# Tuning a nanobody against UPF0250 protein A3E87_08110

The chemical problem at this site is that greasy and charged groups sit side by side. The target, the bacterial UPF0250 protein A3E87_08110, presents aliphatic and aromatic side chains on its strands and helices, with lysines, an arginine and backbone polar groups among them. A binder has to cover nonpolar surface without stranding those polar groups. All structures and binding effects here are computed, and none has been measured.

Target sequence: MPTEQPSALQFPCEFPIKVIGNNSETFEIEVLTIIKQYVRNLRENAIRTKPSKNSKYLAITITINAQSQQQLDTIYQALNQCPLVQIAL

Starting nanobody (VHH): QVQLQESGGGLVQAGGSLRLSCAASEHTSSIHGMGWFRQAPGKEREFVAAIVIAIDLPYYADSVKGRFTISRDNAKRTQYLQMSSLKPEDTAVYYCAAAHLDDDDADSDNLFYWGQGTQVTVSS

This is the structural model for those sequences.
Amino acid sequence: MPTEQPSALQFPCEFPIKVIGNNSETFEIEVLTIIKQYVRNLRENAIRTKPSKNSKYLAITITINAQSQQQLDTIYQALNQCPLVQIAL
Amino acid sequence: QVQLQESGGGLVQAGGSLRLSCAASEHTSSIHGMGWFRQAPGKEREFVAAIVIAIDLPYYADSVKGRFTISRDNAKRTQYLQMSSLKPEDTAVYYCAAAHLDDDDADSDNLFYWGQGTQVTVSS
Repeated sequence: MPTEQPSALQFPCEFPIKVIGNNSETFEIEVLTIIKQYVRNLRENAIRTKPSKNSKYLAITITINAQSQQQLDTIYQALNQCPLVQIAL
Repeated sequence: QVQLQESGGGLVQAGGSLRLSCAASEHTSSIHGMGWFRQAPGKEREFVAAIVIAIDLPYYADSVKGRFTISRDNAKRTQYLQMSSLKPEDTAVYYCAAAHLDDDDADSDNLFYWGQGTQVTVSS
């Protein structure tokens, strides 16, 4: 049986979600669209982007006030289903 | 700089199992997660599985859900990919990747660190 352990995080907490994808004009918009489906109080300064050195990839960091482990799990599953997202961490 | 070393690949019959390992050469608090990608001949590299380290959350490509399990050994700085119910379509070079998304790094020219790859061949 897998051991059920409480999350190392104490909720609510500030949590940075990091998303990497190909650097396209629509990638950031699609990621934000997904995040806003599950996060009600996203601040304007919650989002940072950084292109890779050769600009092939874009890293987006969205800092949310995470309410539960389940909220985070749901967000990561939604990001994984997005074709523009290579990986979310 | 993180260096990754994969092991555990090989030849296996359809329906069989393999466990891949990926050892990291050093600890760094800035590694956000680790993952596995694969590349079959003539195809683009595709995502297989990842683990978000901070919340211990594994997730998988649809093509491998229910058959592959990603896990970590915290003491050994090692990630594992347990592959079960293998199919010929799983034949590929499997690459371990680590995401180093340190916002304090002014030179972020490497979003991923990659291993050299390990071959998995599934015979029909």

Numbering runs sequentially along each chain, with no antibody scheme. Every mutation is in the binder, and each mutant is built on and compared with the best design so far.

## G33->V

G33 in CDR1 only grazes target L89. With valine there, the mutant comes out behind in the prediction, and the starting design stays. No reliable pose emerges, so one can only infer that this spot lacks room for a branched side chain or needs glycine's backbone freedom.

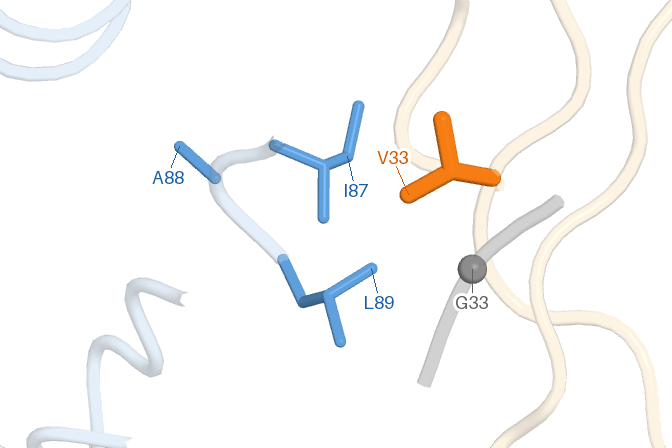
G33->V near target I87, A88 and L89, with the old side chain gray, the new one orange and target residues blue. In every panel, a dashed line is a polar contact in that particular model; the description keeps to bonds found in a majority of the models.

## H100->T

H100 in CDR3 has no lasting contact with the target. Predicted binding is improved by threonine, and this becomes the best design so far. T100 just brushes target K18, while binder L111 gains contact with target L58. The smaller residue may let the loop settle differently, since its own contact explains little.

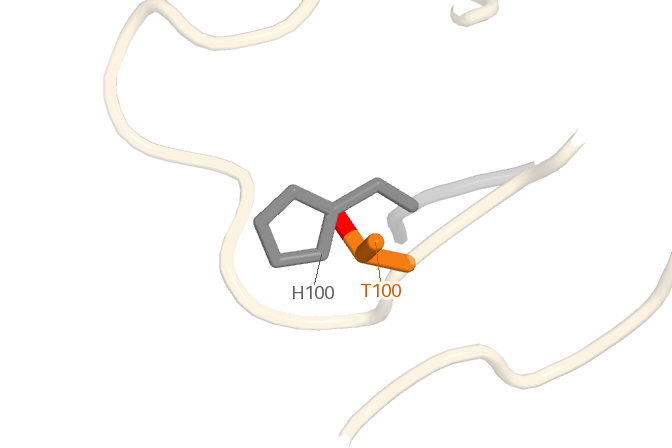
H100->T, with the old binder overlaid on the new pose and no target residue near enough to draw.

## D103->T

D103 in CDR3 currently forms a salt bridge with target R48. The threonine mutant is a poorer predicted binder and is dropped. T103 only skims target K18, although binder D107 now meets target K53. A neutral hydroxyl is probably a weak substitute for a carboxylate beside this basic patch.

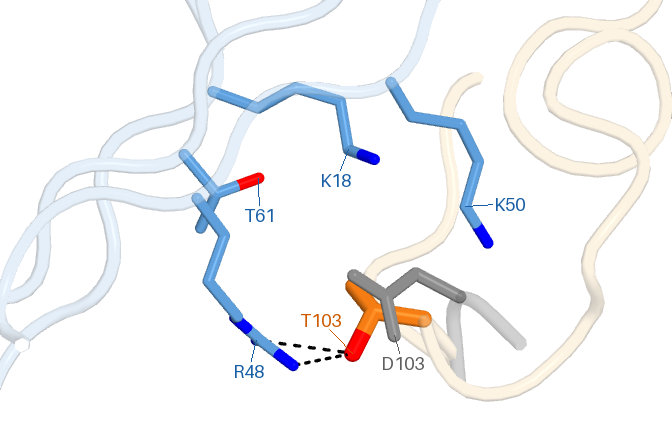
D103->T with target K18, R48 and K50.

## S108->W

S108 in CDR3 shares a backbone-to-backbone hydrogen bond with target K53. Tryptophan reduces predicted binding, so serine stays. W108 finds no steady partner, suggesting that its bulk disturbs the loop's backbone pairing and offers nothing in return.

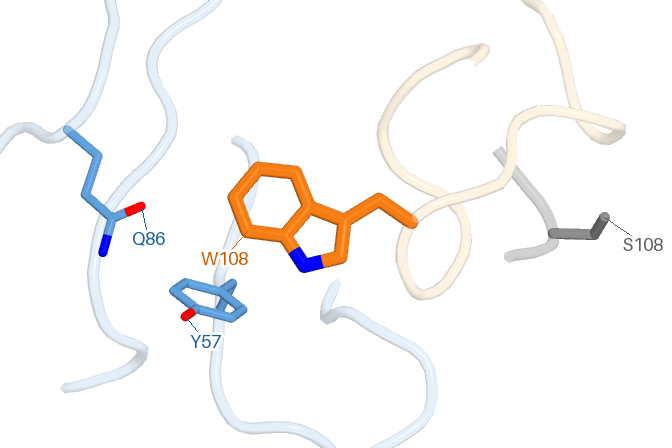
S108->W near target Y57 and Q86, with the old binder overlaid on the new pose.

## F112->L

F112 in CDR3 lies against target I20, I87 and L89. The leucine mutant comes out ahead in the prediction and is carried forward. L112 keeps I20 and I87, and framework F37 gains target Q86. A smaller, more flexible hydrophobe may fit these strand residues better, even without reaching L89.

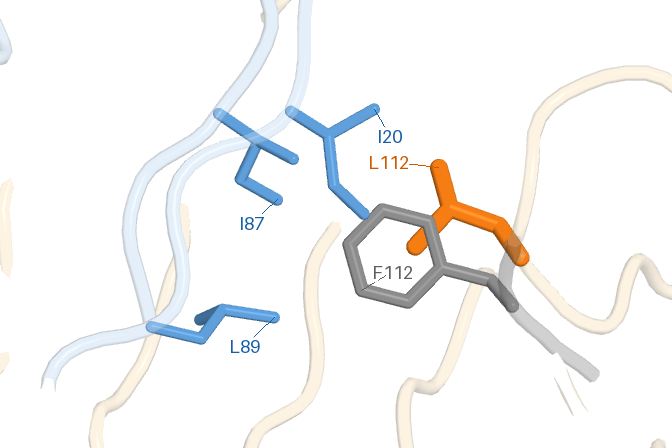
F112->L with target I20, I87 and L89.

## G33->I and L57->M

G33 lightly touches target L89, and L57 in CDR2 rests on target helix residues D73 and Y76. Predicted binding is greatly reduced, and neither mutation is kept.

M57 retains both helix contacts, while I33 has no stable partner. Binder M34 now meets L89, but binder H32 loses its packing there and its hydrogen bonds to the backbone of target P16 and L89. Given the earlier valine result, a distorted CDR1 is the likelier cause.

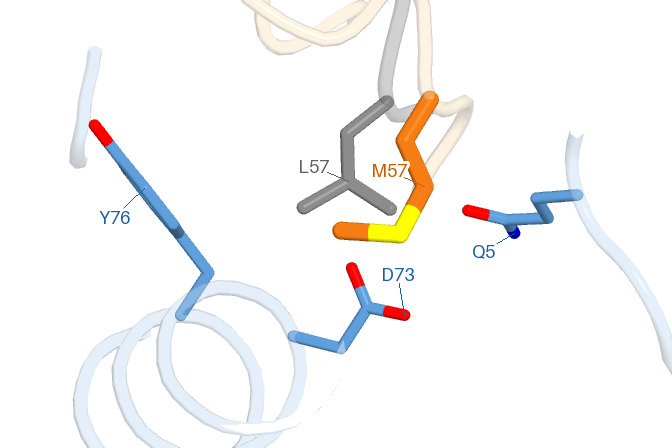
L57->M with target Q5, D73 and Y76.

## H32->I and I55->D

H32 in CDR1 contacts target L89 and hydrogen-bonds to the backbone of P16 and L89. I55 in CDR2 nestles among target L9, F15, L72 and Y76. This mutant is a far poorer predicted binder and is discarded.

It has no dependable pose. Isoleucine cannot make histidine's side-chain hydrogen bonds, and aspartate brings charge to a greasy pocket, so either could be responsible.

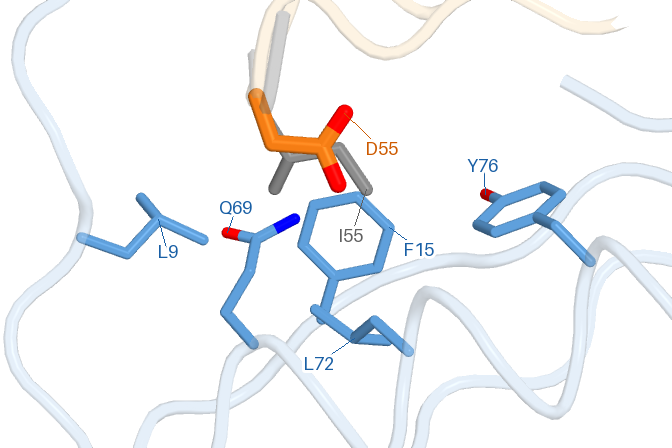
I55->D, overlaid on the earlier design's pose, with target L9, F15, L72 and Y76.

## Y59->R and L111->E

Y59 in CDR2 touches target N80 and A88 and hydrogen-bonds to the A88 backbone. L111 in CDR3 covers target I20, P51, S52, Y57, L58 and A59. The pair comes out behind in the prediction and is set aside.

The pose shifts. R59 bonds to the backbone of target N80, C82 and V85, and E111 forms salt bridges with target K18 and K50. These apparently fail to repay the loss of most of leucine's coverage, H32's hydrogen bonds and framework F47's contact with target I87.

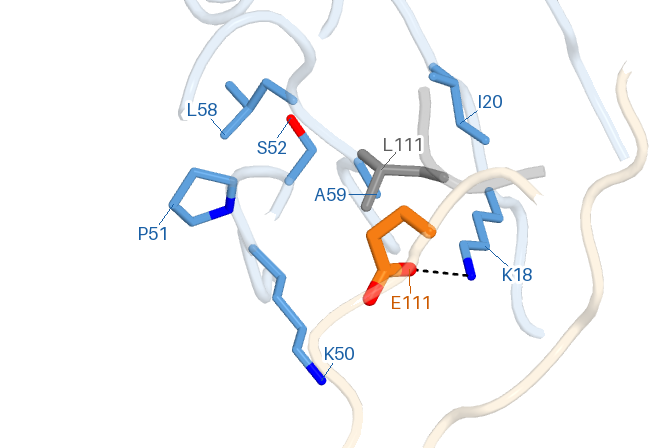
L111->E with target K18, I20, K50 and A59.

## L57->F and Y59->M

L57 sits on target D73 and Y76, while Y59 meets target N80 and A88. Predicted binding is essentially unchanged, so the best design so far stands.

F57 adds target Q77, and binder I55 gains a backbone hydrogen bond to target Q69. M59 lies against target Y76 and N80, giving up the bond to A88. Both positions may be tolerant, or their effects may cancel.

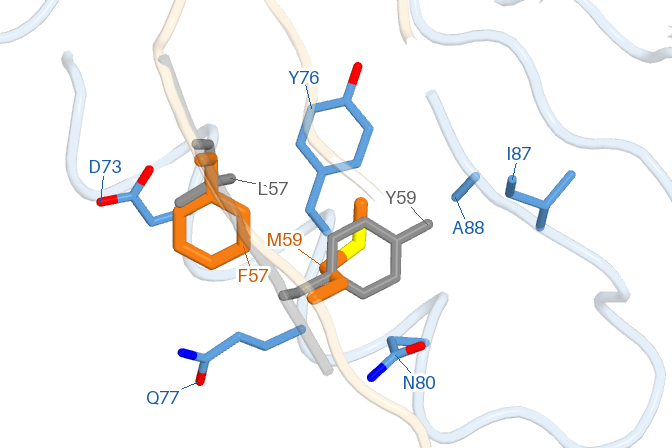
Y59->M and L57->F with target D73, Y76, Q77, N80 and A88.

## P58->T and Y59->M

P58 in CDR2 makes no steady target contact, and Y59 still engages target N80 and A88. This mutant is a better predicted binder, and both mutations are carried forward.

M59 again meets target Y76 and N80, while T58 has no consistent partner. Removing proline could relax the backbone and help methionine sit against the helix, but neither mutation is tested alone.

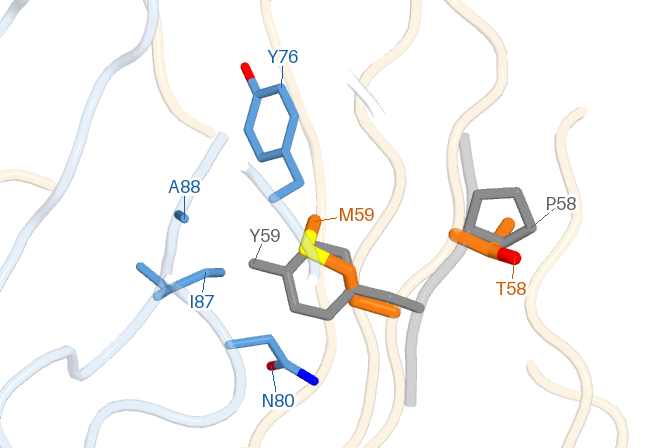
Y59->M and P58->T with target Y76, N80, I87 and A88.

## A50->V

A50 in CDR2 touches target I87. Valine leaves predicted binding about the same, and alanine stays. V50 keeps I87 and reaches target L89, as does binder A99. There seems to be room for a little more hydrocarbon, with no clear reward for adding it.

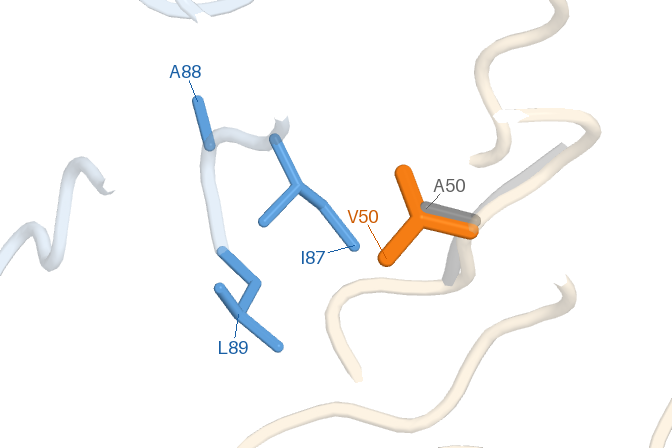
A50->V with target I87, A88 and L89.

## G33->V on the updated design

G33 still only brushes target L89. On this background, valine comes out far behind in the prediction, and glycine stays. Again there is no reliable pose. Glycine probably matters for shape or clearance, despite making so little contact.

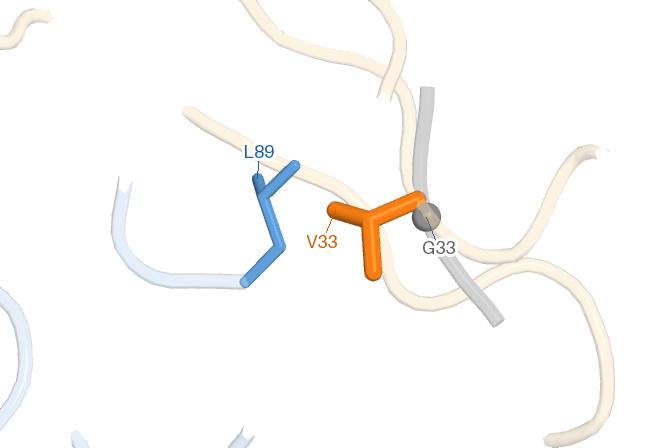
G33->V beside target L89.

## A50->Y and A54->R

A50 contacts target I87, and A54 in CDR2 skims target L9 and F15. Predicted binding is reduced, and both alanines stay.

Y50 keeps I87 and hydrogen-bonds to the target A88 backbone. R54 lies on F15 and bonds to the backbone of target P16 and L89, the very contacts that binder H32 loses. Arginine seems to displace histidine, making this a trade, though tyrosine's bulk could also contribute.

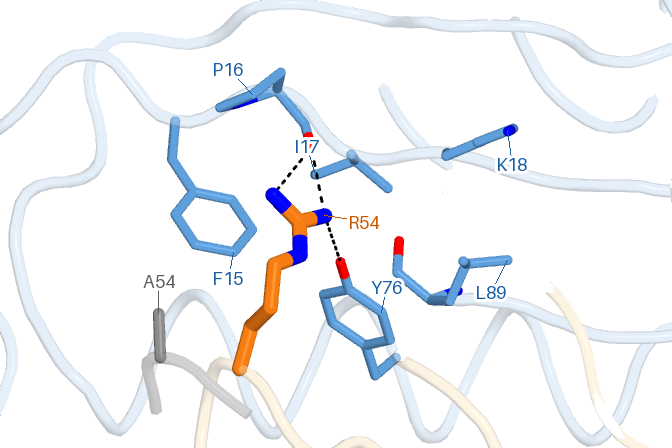
A54->R with target F15, P16 and L89.

## I55->N and D56->E

I55 occupies the pocket of target L9, F15, L72 and Y76, while its CDR2 neighbor D56 has no lasting contact. The result is a poorer predicted binder, which is not kept.

N55 touches only target L9 and Q69, and E56 stays unengaged. Binder A54 picks up F15, but the polar amide's retreat from the pocket is the likeliest cost.

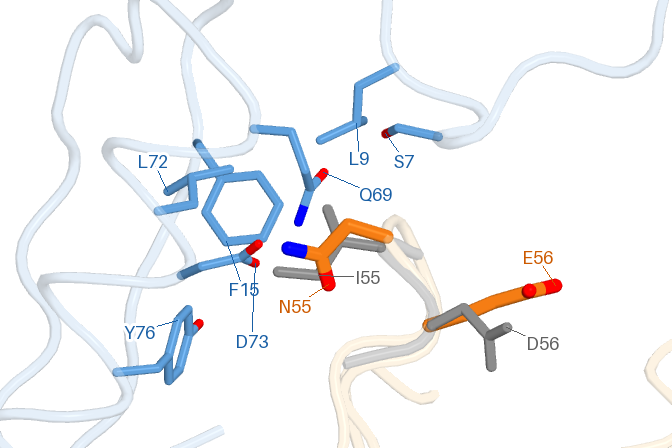
I55->N and D56->E with target L9, F15, Q69, L72 and Y76.

## A50->G

A50 rests its methyl group on target I87. Glycine comes out behind in the prediction and is dropped. G50 makes no steady contact, and framework Y60 loses its backbone hydrogen bond to target N80. Since valine is tolerated, this position appears to need at least a small nonpolar group.

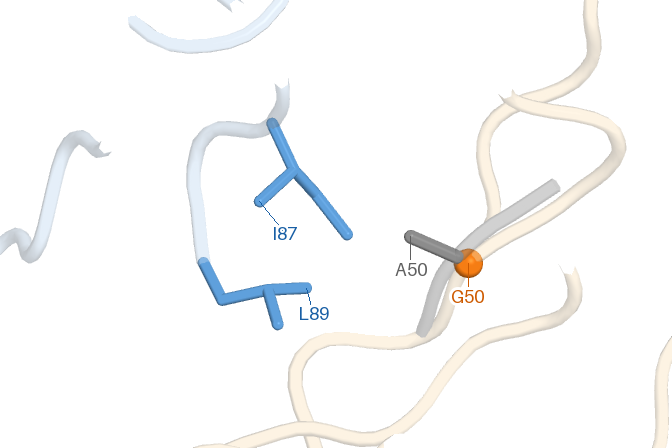
A50->G with target I87 and L89.

## L57->V and M59->Y

L57 meets target D73 and Y76, and M59 meets target Y76 and N80. Predicted binding holds roughly level, so the best design so far is retained.

V57 keeps only Y76. Y59 keeps methionine's partners and regains target A88, including the backbone hydrogen bond. The effects could offset each other, but methionine does not look indispensable.

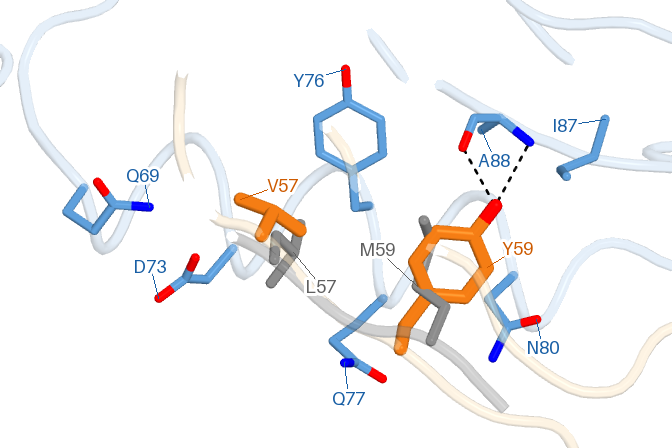
M59->Y and L57->V with target D73, Y76, N80 and A88.

## I55->V

I55 contacts target L9, F15, L72 and Y76. With valine, predicted binding is about unchanged, and isoleucine stays. V55 keeps only L9 and F15 but makes a backbone hydrogen bond to target Q69, while binder T58 makes one to target Q77. A shorter hydrophobe seems acceptable here, perhaps helped by those bonds.

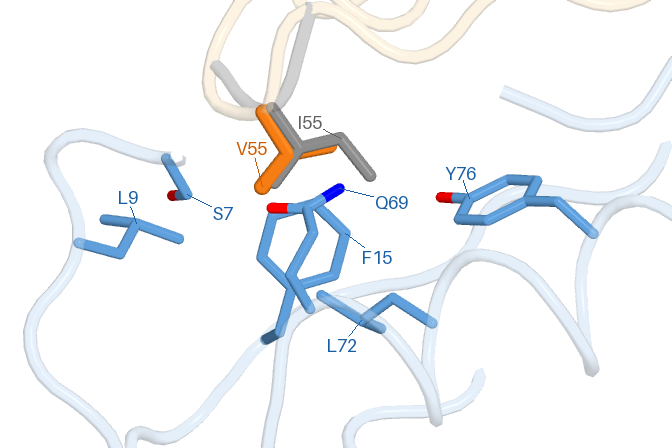
I55->V with target L9, F15, Q69, L72 and Y76.

## M34->V and V52->F

M34 in CDR1 grazes target L89, and V52 in CDR2 sits against target F15, Y76 and L89. Predicted binding is sharply reduced, and the mutant is discarded.

Both new residues keep the same partners, but binder H32 loses its packing against L89, and binder F47 and A50 lose target I87. The phenyl ring may prop the surfaces apart, though changing the usually inward-facing M34 could also reshape the nanobody.

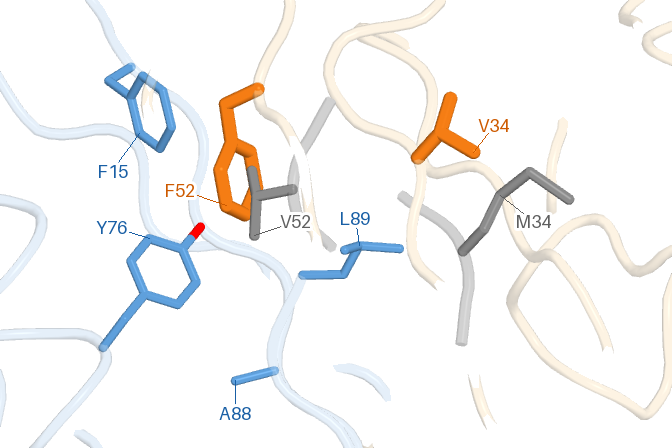
V52->F and M34->V with target F15, Y76, A88 and L89.

## What this target wants from a binder

The best design overall carries P58->T, Y59->M, H100->T and F112->L. It is a far better predicted binder than the start, and its interface is modelled with confidence.

Final sequence: QVQLQESGGGLVQAGGSLRLSCAASEHTSSIHGMGWFRQAPGKEREFVAAIVIAIDLTMYADSVKGRFTISRDNAKRTQYLQMSSLKPEDTAVYYCAAATLDDDDADSDNLLYWGQGTQVTVSS

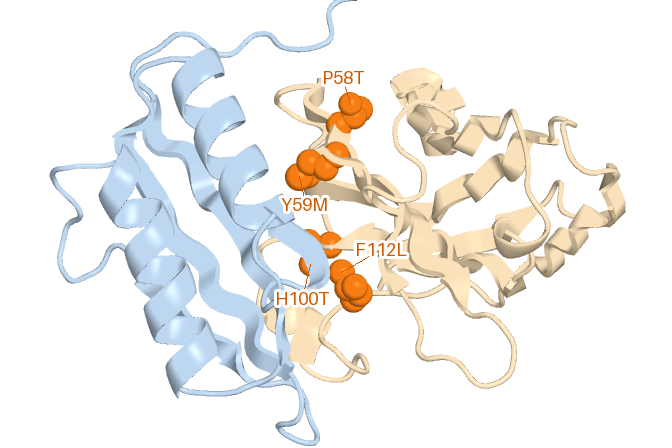
The final complex, with the target pale blue, the binder pale orange and side chains that differ from the start as orange spheres.

The predictions favor a nonpolar center built from modest side chains. Binder position 55 suits isoleucine or valine against target L9 and F15, and position 50 suits alanine or valine against target I87. Leucine is preferred to phenylalanine at binder 112, near target I20. Binder V52, L111 and framework F37 and F47 complete the cover, while positions 57 and 59 appear to accept several hydrophobic residues along the target helix.

Around that center, the predictions favor keeping binder H32 bonded to the backbone of target P16 and L89, and an acid at binder 103 facing target R48. Away from the main packing, they favor glycine at binder 33, threonine over histidine at 100 and serine over tryptophan at 108.

Avoid branched side chains at binder 33 and a bare glycine at 50. Polar residues at 55 or 111 and bulky ones at 52 or 54 also look risky, although that evidence comes only from paired mutations.